The target is a YraN family protein from Slackia.

Target sequence: MCNNSLFEKAVKASARFLERRGYEVAEQNWSPEGSDESVPLIAYDDDTLVFIDVKVRNGAEGFAPEAETDREAMEVLAAKYLAETDVDPDFRVRFDIISMMVIAESRALLRHHINAFSEAA

Starting nanobody, numbered sequentially along the chain: EVQLVESGGGLVQPGGSLRLSCAASDYTFSIDVWGWYRQAPGKGREFVAAISRSDRTSYADSVKGRFTISRDNSKNTVYLQMNSLRAEDTAVYYCAALDFGSSYSIYWGQGTQVTVSS

All structures and binding effects described here, however believable, are computed and have not been measured.

## Step 1: Positions 53, 56 and 105

Problem: The starting nanobody is the first template. What follows from R53I and R56E in CDR2, with S105N in CDR3?

Solution: The variant badly underperforms in silico, and no reliable complex emerges. Binder Arg53 and Ser105 only graze the target, but Arg56 forms a salt bridge with target Asp70. A glutamate there could repel that acid, although the three mutations cannot be separated.

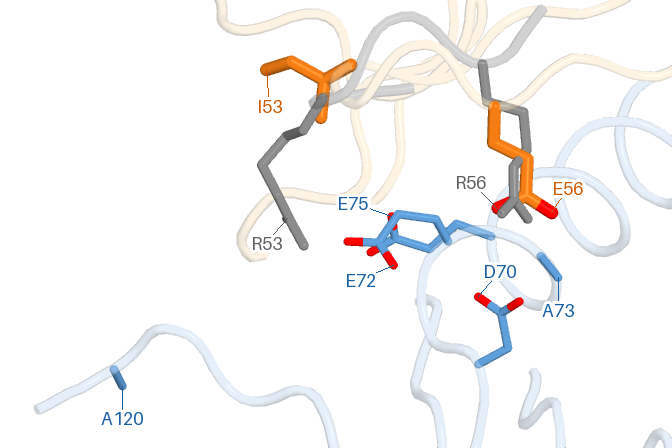
R56E and R53I near target Asp70, Glu72 and Glu75, with old side chains gray, new ones orange and target residues blue. Each close-up shows one of several predicted models, with close polar atoms joined by dashes; the text follows the consensus of the predictions, so the two can differ.

## Step 2: Positions 32 and 106

Problem: How does the template respond to D32L in CDR1 and I106P in CDR3?

Solution: A weaker binder is expected. Leu32 removes a negative charge beside target Glu75 but finds no lasting contact. Pro106 keeps isoleucine's contact with target Leu82 and loses the one with Val93. Proline also constrains the backbone, so either mutation could be responsible.

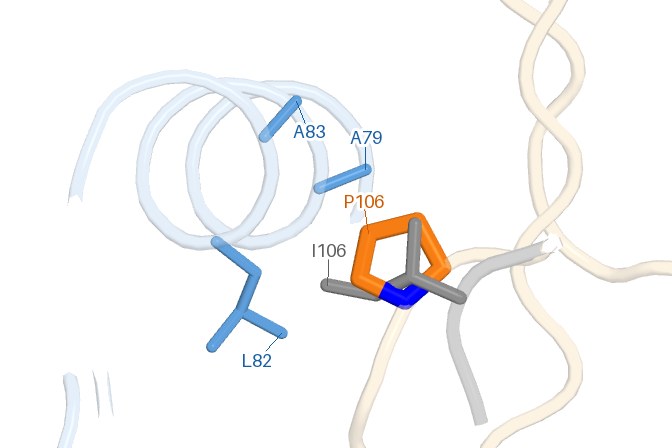
I106P near target Ala79, Leu82 and Ala83, with the old binder laid onto the new pose.

## Step 3: Positions 29, 52 and 56

Problem: What happens with F29Y in CDR1, plus S52T and R56S in CDR2?

Solution: The set is predicted to be harmless, and the template stays. Neither ring at binder position 29 holds a contact, and Thr52 preserves serine's hydrogen bond to target Glu72. Ser56 gives up the salt bridge to target Asp70, which suggests that bridge is dispensable.

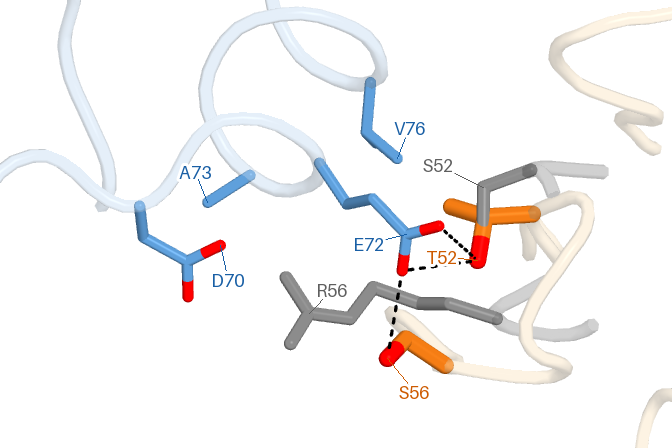
S52T and R56S beside target Asp70, Glu72 and Val76.

## Step 4: Positions 56, 58 and 105

Problem: How do R56F and S58K in CDR2 fare alongside S105Q in CDR3?

Solution: They are predicted to be harmful, and the binding pose is uncertain. Phenylalanine cannot replace the salt bridge to target Asp70. Binder Ser58 donates or accepts a hydrogen bond at target Lys80, so a lysine in its place may bring two positive charges together.

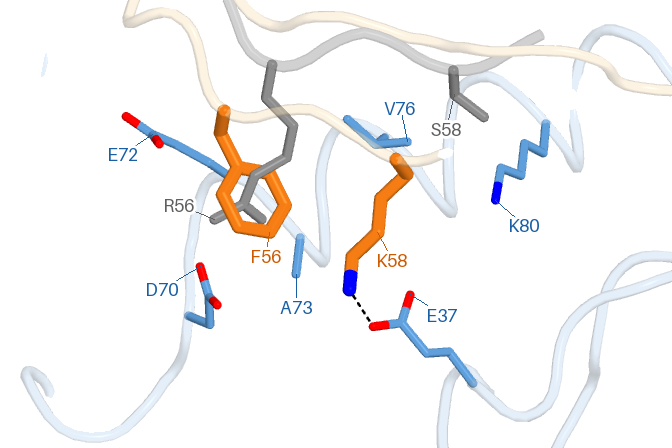
R56F and S58K with target Asp70, Glu72 and Lys80.

## Step 5: Positions 53, 56 and 103

Problem: What comes of R53T and R56M in CDR2, with S103V in CDR3?

Solution: This design underperforms in silico. Thr53 has no stable partner, Met56 trades the salt bridge for contact with target Glu72 and Ala73, and Val103 lacks serine's backbone hydrogen bond to target Arg92. The pose also moves, breaking the bond from binder Tyr37 to the backbone of target Ala79. The lost polar contacts may together explain the decline.

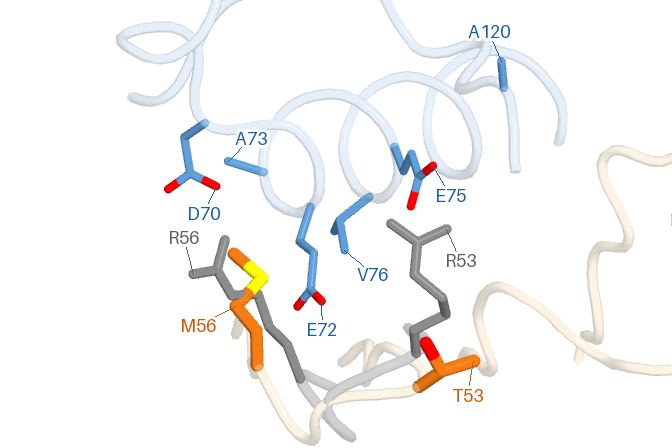
R56M and R53T near target Asp70, Glu72, Ala73 and Glu75.

## Step 6: Positions 50 and 100

Problem: What do the larger side chains of A50L in CDR2 and F100W in CDR3 do?

Solution: The pair is expected to weaken binding. Leu50 reaches target Val76, where alanine only brushed Ala79. Trp100 retains phenylalanine's contacts with target Glu75, Val93 and Phe95 and adds a hydrogen bond to Glu75. These gains do not explain the result, though crowding is possible.

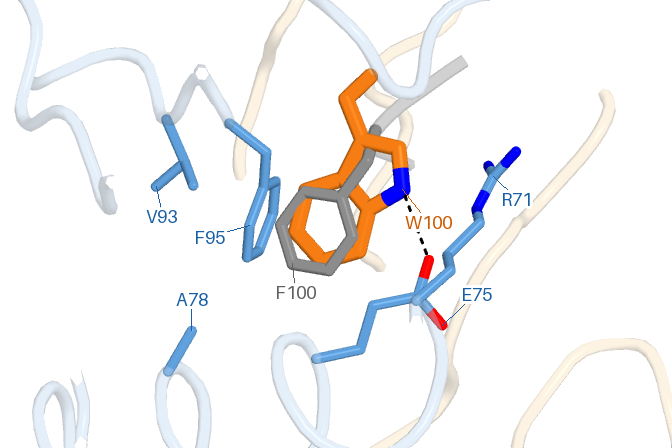
F100W among target Glu75, Ala78, Val93 and Phe95.

## Step 7: Positions 100 and 103

Problem: And what about the smaller side chains of F100L and S103G, both in CDR3?

Solution: The prediction is a weaker binder. Leu100 still meets target Glu75, Val93 and Phe95, but may fill the space less fully than a ring. Gly103 loses the backbone hydrogen bond to target Arg92, perhaps because the loop becomes more flexible.

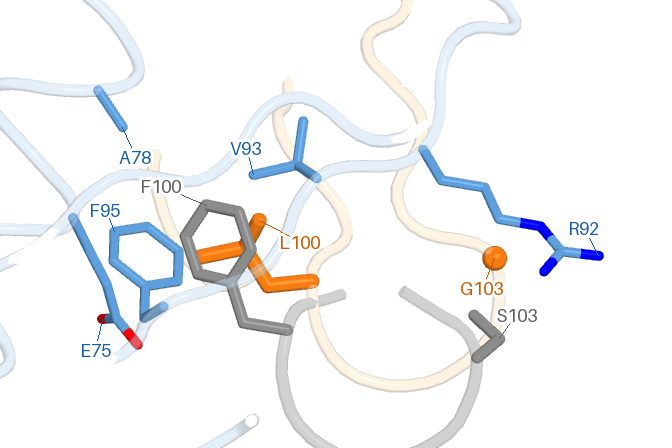
F100L and S103G with target Glu75, Arg92, Val93 and Phe95.

## Step 8: Positions 33, 100 and 104

Problem: What is the effect of V33Y in CDR1, combined with F100Y and Y104H in CDR3?

Solution: The combination is predicted to be very harmful, leaving no dependable pose. In the template, binder Val33 and Phe100 both lie against target Glu75, while Tyr104 bonds to target Asn115 and the Val93 backbone. Tyrosine may be too bulky at 33, but all three mutations alter contact sites.

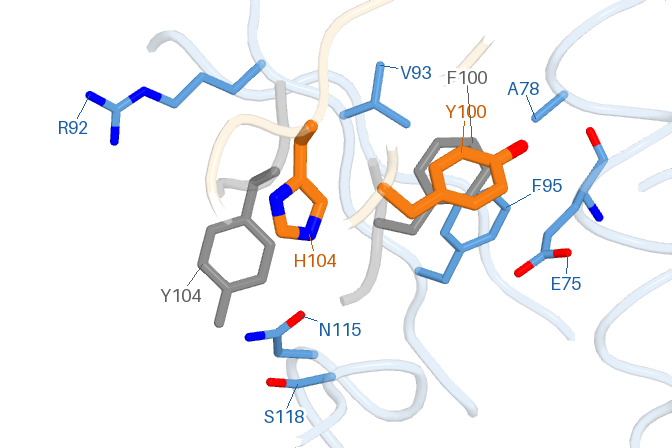
F100Y and Y104H near target Glu75, Val93, Phe95 and Asn115.

## Step 9: Position 98

Problem: Does L98F, alone in CDR3, change anything?

Solution: The variant performs about like the template in silico and is not kept. Both side chains rest against target Ala79 and Leu82, so this nonpolar helix surface appears to accept either shape.

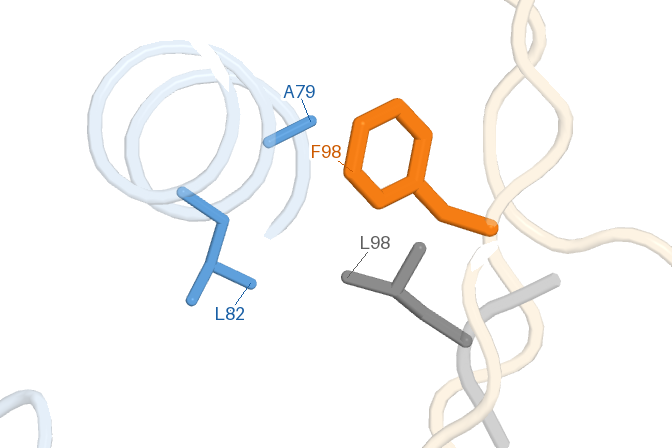
L98F beside target Ala79 and Leu82.

## Step 10: Position 56

Problem: What does the single CDR2 mutation R56Q do?

Solution: It is predicted to be harmless, and the template is unchanged. In a shifted pose, Gln56 replaces the salt bridge with hydrogen bonds to target Asp70 and the Ala73 backbone, and also touches Glu72. A neutral polar group seems to serve as well as a positive charge.

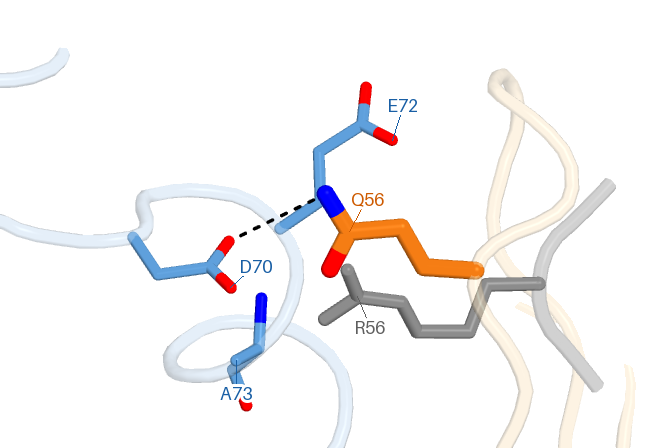
R56Q with target Asp70, Glu72 and Ala73.

## Step 11: Position 33

Problem: How does V33R in CDR1 fare by itself?

Solution: A far weaker binder is expected, with no trustworthy pose. Binder Val33 sits against target Glu75, so a positive charge might look attractive. Yet both large replacements, arginine here and tyrosine earlier, accompany a steep decline, suggesting there is little room.

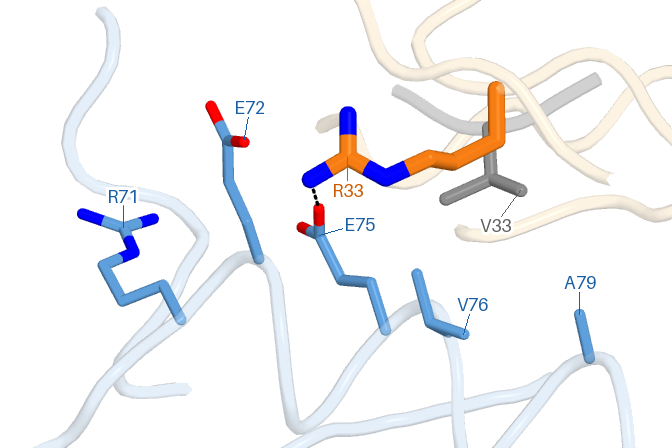
V33R near target Glu72, Glu75, Val76 and Ala79.

## Step 12: Positions 54, 100 and 101

Problem: What results from S54N in CDR2, with F100T and G101N in CDR3?

Solution: The design underperforms by a wide margin in silico, and its placement is unresolved. Binder Ser54 had a hydrogen bond to target Glu72, while Gly101 only skimmed Ser118. Small, polar threonine probably covers target Val93 and Phe95 poorly, though its share of the loss is unknown.

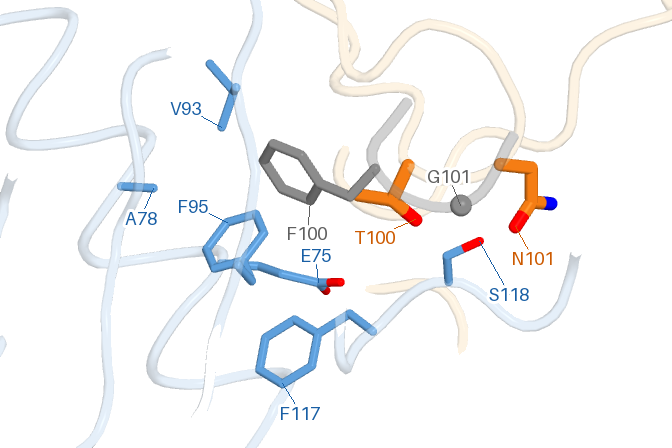
F100T and G101N near target Val93, Phe95 and Ser118.

## Step 13: Position 32

Problem: What happens when D32N is the only mutation in CDR1?

Solution: It is predicted to be helpful and enters the template. Binder Asp32 held a negative charge near target Glu75, whereas Asn32 lies against that glutamate and hydrogen-bonds to it. An amide of similar size probably turns repulsion into attraction. Binder Tyr37 also gains side-chain contact with target Ala79.

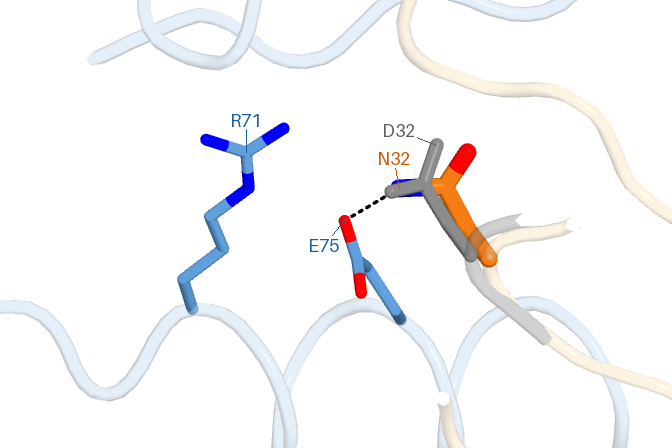
D32N beside target Arg71 and Glu75.

## Step 14: Positions 101, 104 and 105

Problem: How does the Asn32 template take G101S, Y104F and S105K in CDR3?

Solution: The variant outperforms it in silico, and all three mutations carry forward. Where glycine made only fleeting contact, Ser101 hydrogen-bonds to the backbones of target Phe117 and Glu119. Phe104 loses tyrosine's bond to target Asn115 but keeps the backbone pairing with Val93 and lies against Arg92, Asn115 and Ser118. Lys105 merely grazes target Val93. The new bonds are a plausible cause, but no mutation is tested alone.

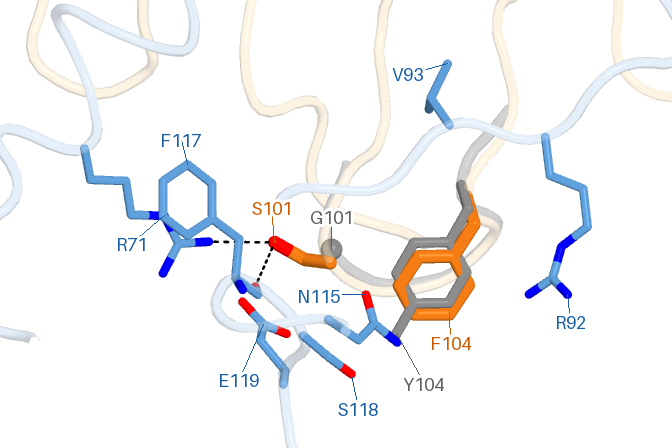
Y104F and G101S with target Val93, Asn115, Phe117 and Glu119.

## Step 15: Positions 54, 100 and 101

Problem: What follows from S54R in CDR2, plus F100Y and S101Y in CDR3?

Solution: Little change in binding is expected, so the template stands. Arg54 bonds to target Glu72 through its backbone. Tyr100 gains a hydrogen bond to target Glu75 but loses contacts including Phe51, Ala78 and Val93. Tyr101 exchanges serine's bonds for contact with target Ser118, and binder Asn32 leaves Glu75. Gains and losses may cancel, and F100Y alone is unlikely to explain step 8.

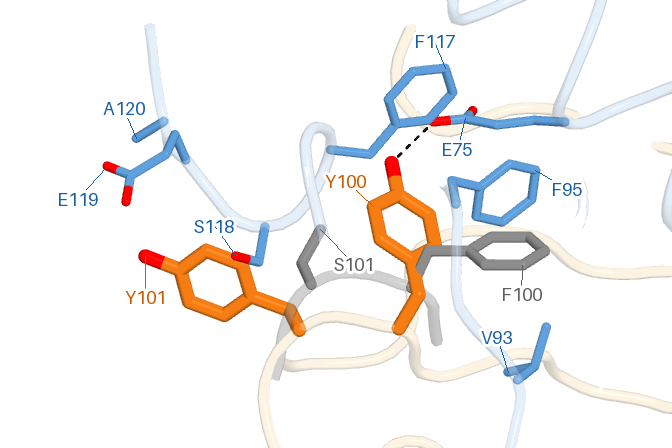
F100Y and S101Y near target Glu75, Phe95, Phe117 and Ser118.

## Step 16: Positions 32 and 101

Problem: What do N32G in CDR1 and S101N in CDR3 do together?

Solution: They are predicted to be harmful. Gly32 loses hold of target Glu75, which pairs with binder Arg53 instead. Asn101 still bonds to the backbone of target Glu119, but both it and binder Phe100 lack the template's contacts with Phe117. Losing the amide at 32 may contribute, although step 15 tolerates losing its bond.

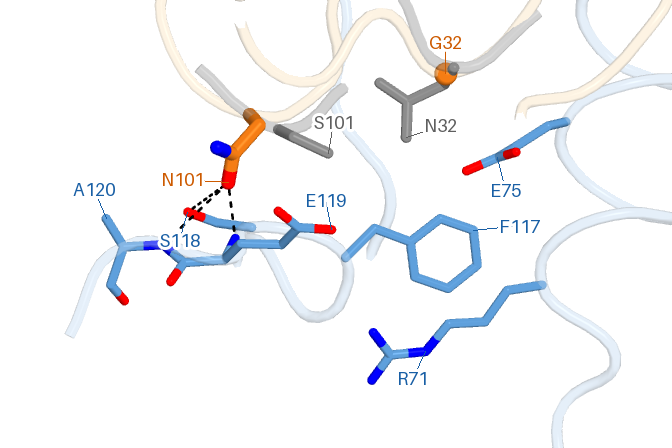
S101N and N32G with target Glu75, Phe117 and Glu119.

## Step 17: Positions 29 and 52

Problem: How do F29A in CDR1 and S52T in CDR2 affect the template?

Solution: A stronger binder is expected, and both mutations are kept. Position 29 still has no steady partner, and Thr52 bonds to target Glu72 as serine did. Binder Ser54 gains a backbone bond to that glutamate, while Ser101 loses its bond to target Phe117. The contacts do not clearly explain the gain, and S52T was also part of the neutral step 3.

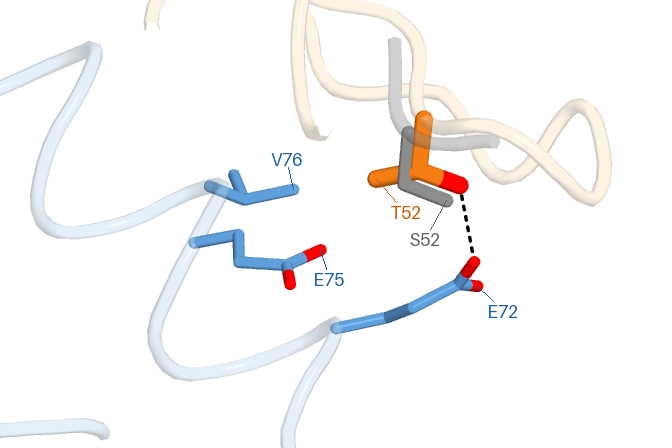
S52T near target Glu72, Glu75 and Val76.

## Step 18: Position 106

Problem: What does I106T in CDR3 do to this template?

Solution: It is predicted to be harmless but is not adopted. Thr106 keeps isoleucine's contact with target Val93 and loses Leu82, as do binder Tyr37 and Trp108. The patch seems to tolerate a smaller, more polar neighbor.

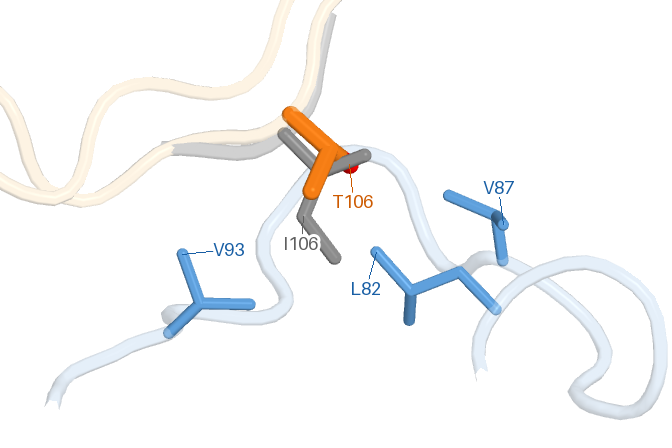
I106T with target Leu82, Val87 and Val93.

## The resulting design

The best design is the template from step 17, carrying F29A, D32N, S52T, G101S, Y104F and S105K. It far outperforms the starting nanobody in silico, with a confidently modelled interface.

Final sequence: EVQLVESGGGLVQPGGSLRLSCAASDYTASINVWGWYRQAPGKGREFVAAITRSDRTSYADSVKGRFTISRDNSKNTVYLQMNSLRAEDTAVYYCAALDFSSSFKIYWGQGTQVTVSS

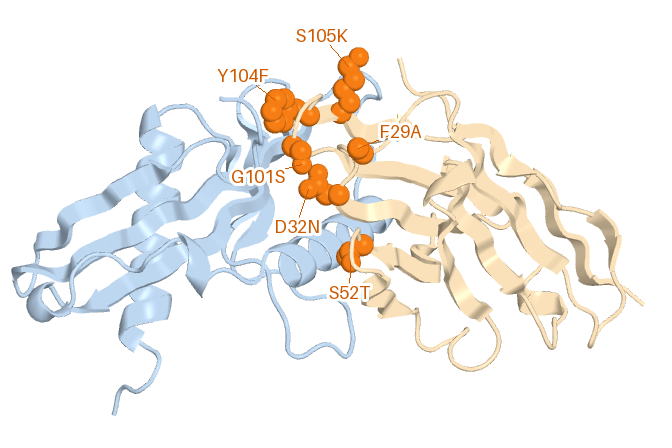
The final complex, with the target pale blue, the binder pale orange and side chains that differ from the start as orange spheres.

## What the target wants

Along the target's acidic stretch of Asp70, Glu72 and Glu75, the predictions favor hydrogen-bond donors. Asparagine at binder position 32 is the only gain isolated by a single mutation. Thr52 and Ser54 engage target Glu72, and position 56 accepts arginine, glutamine or serine.

For the target's nonpolar surface, they favor phenylalanine at binder position 100, which reaches target Phe51, Ala78, Val93, Phe95 and Phe117, with tyrosine tolerated in one combination. Leucine or phenylalanine suits binder position 98, and isoleucine or threonine suits 106. Binder Ser101 and Phe104 pair with the backbone of target Glu119 and Val93. The framework's Tyr37, Arg45, Phe47 and Trp108, never varied, hold the target from Ala79 to Thr85.

The predictions argue most clearly against an acid at binder position 32 and a large side chain at 33. With less certainty, because these mutations come in groups, they disfavor acidic or hydrophobic residues at 56, lysine at 58, smaller side chains at 100, replacing Ser103, and proline at 106.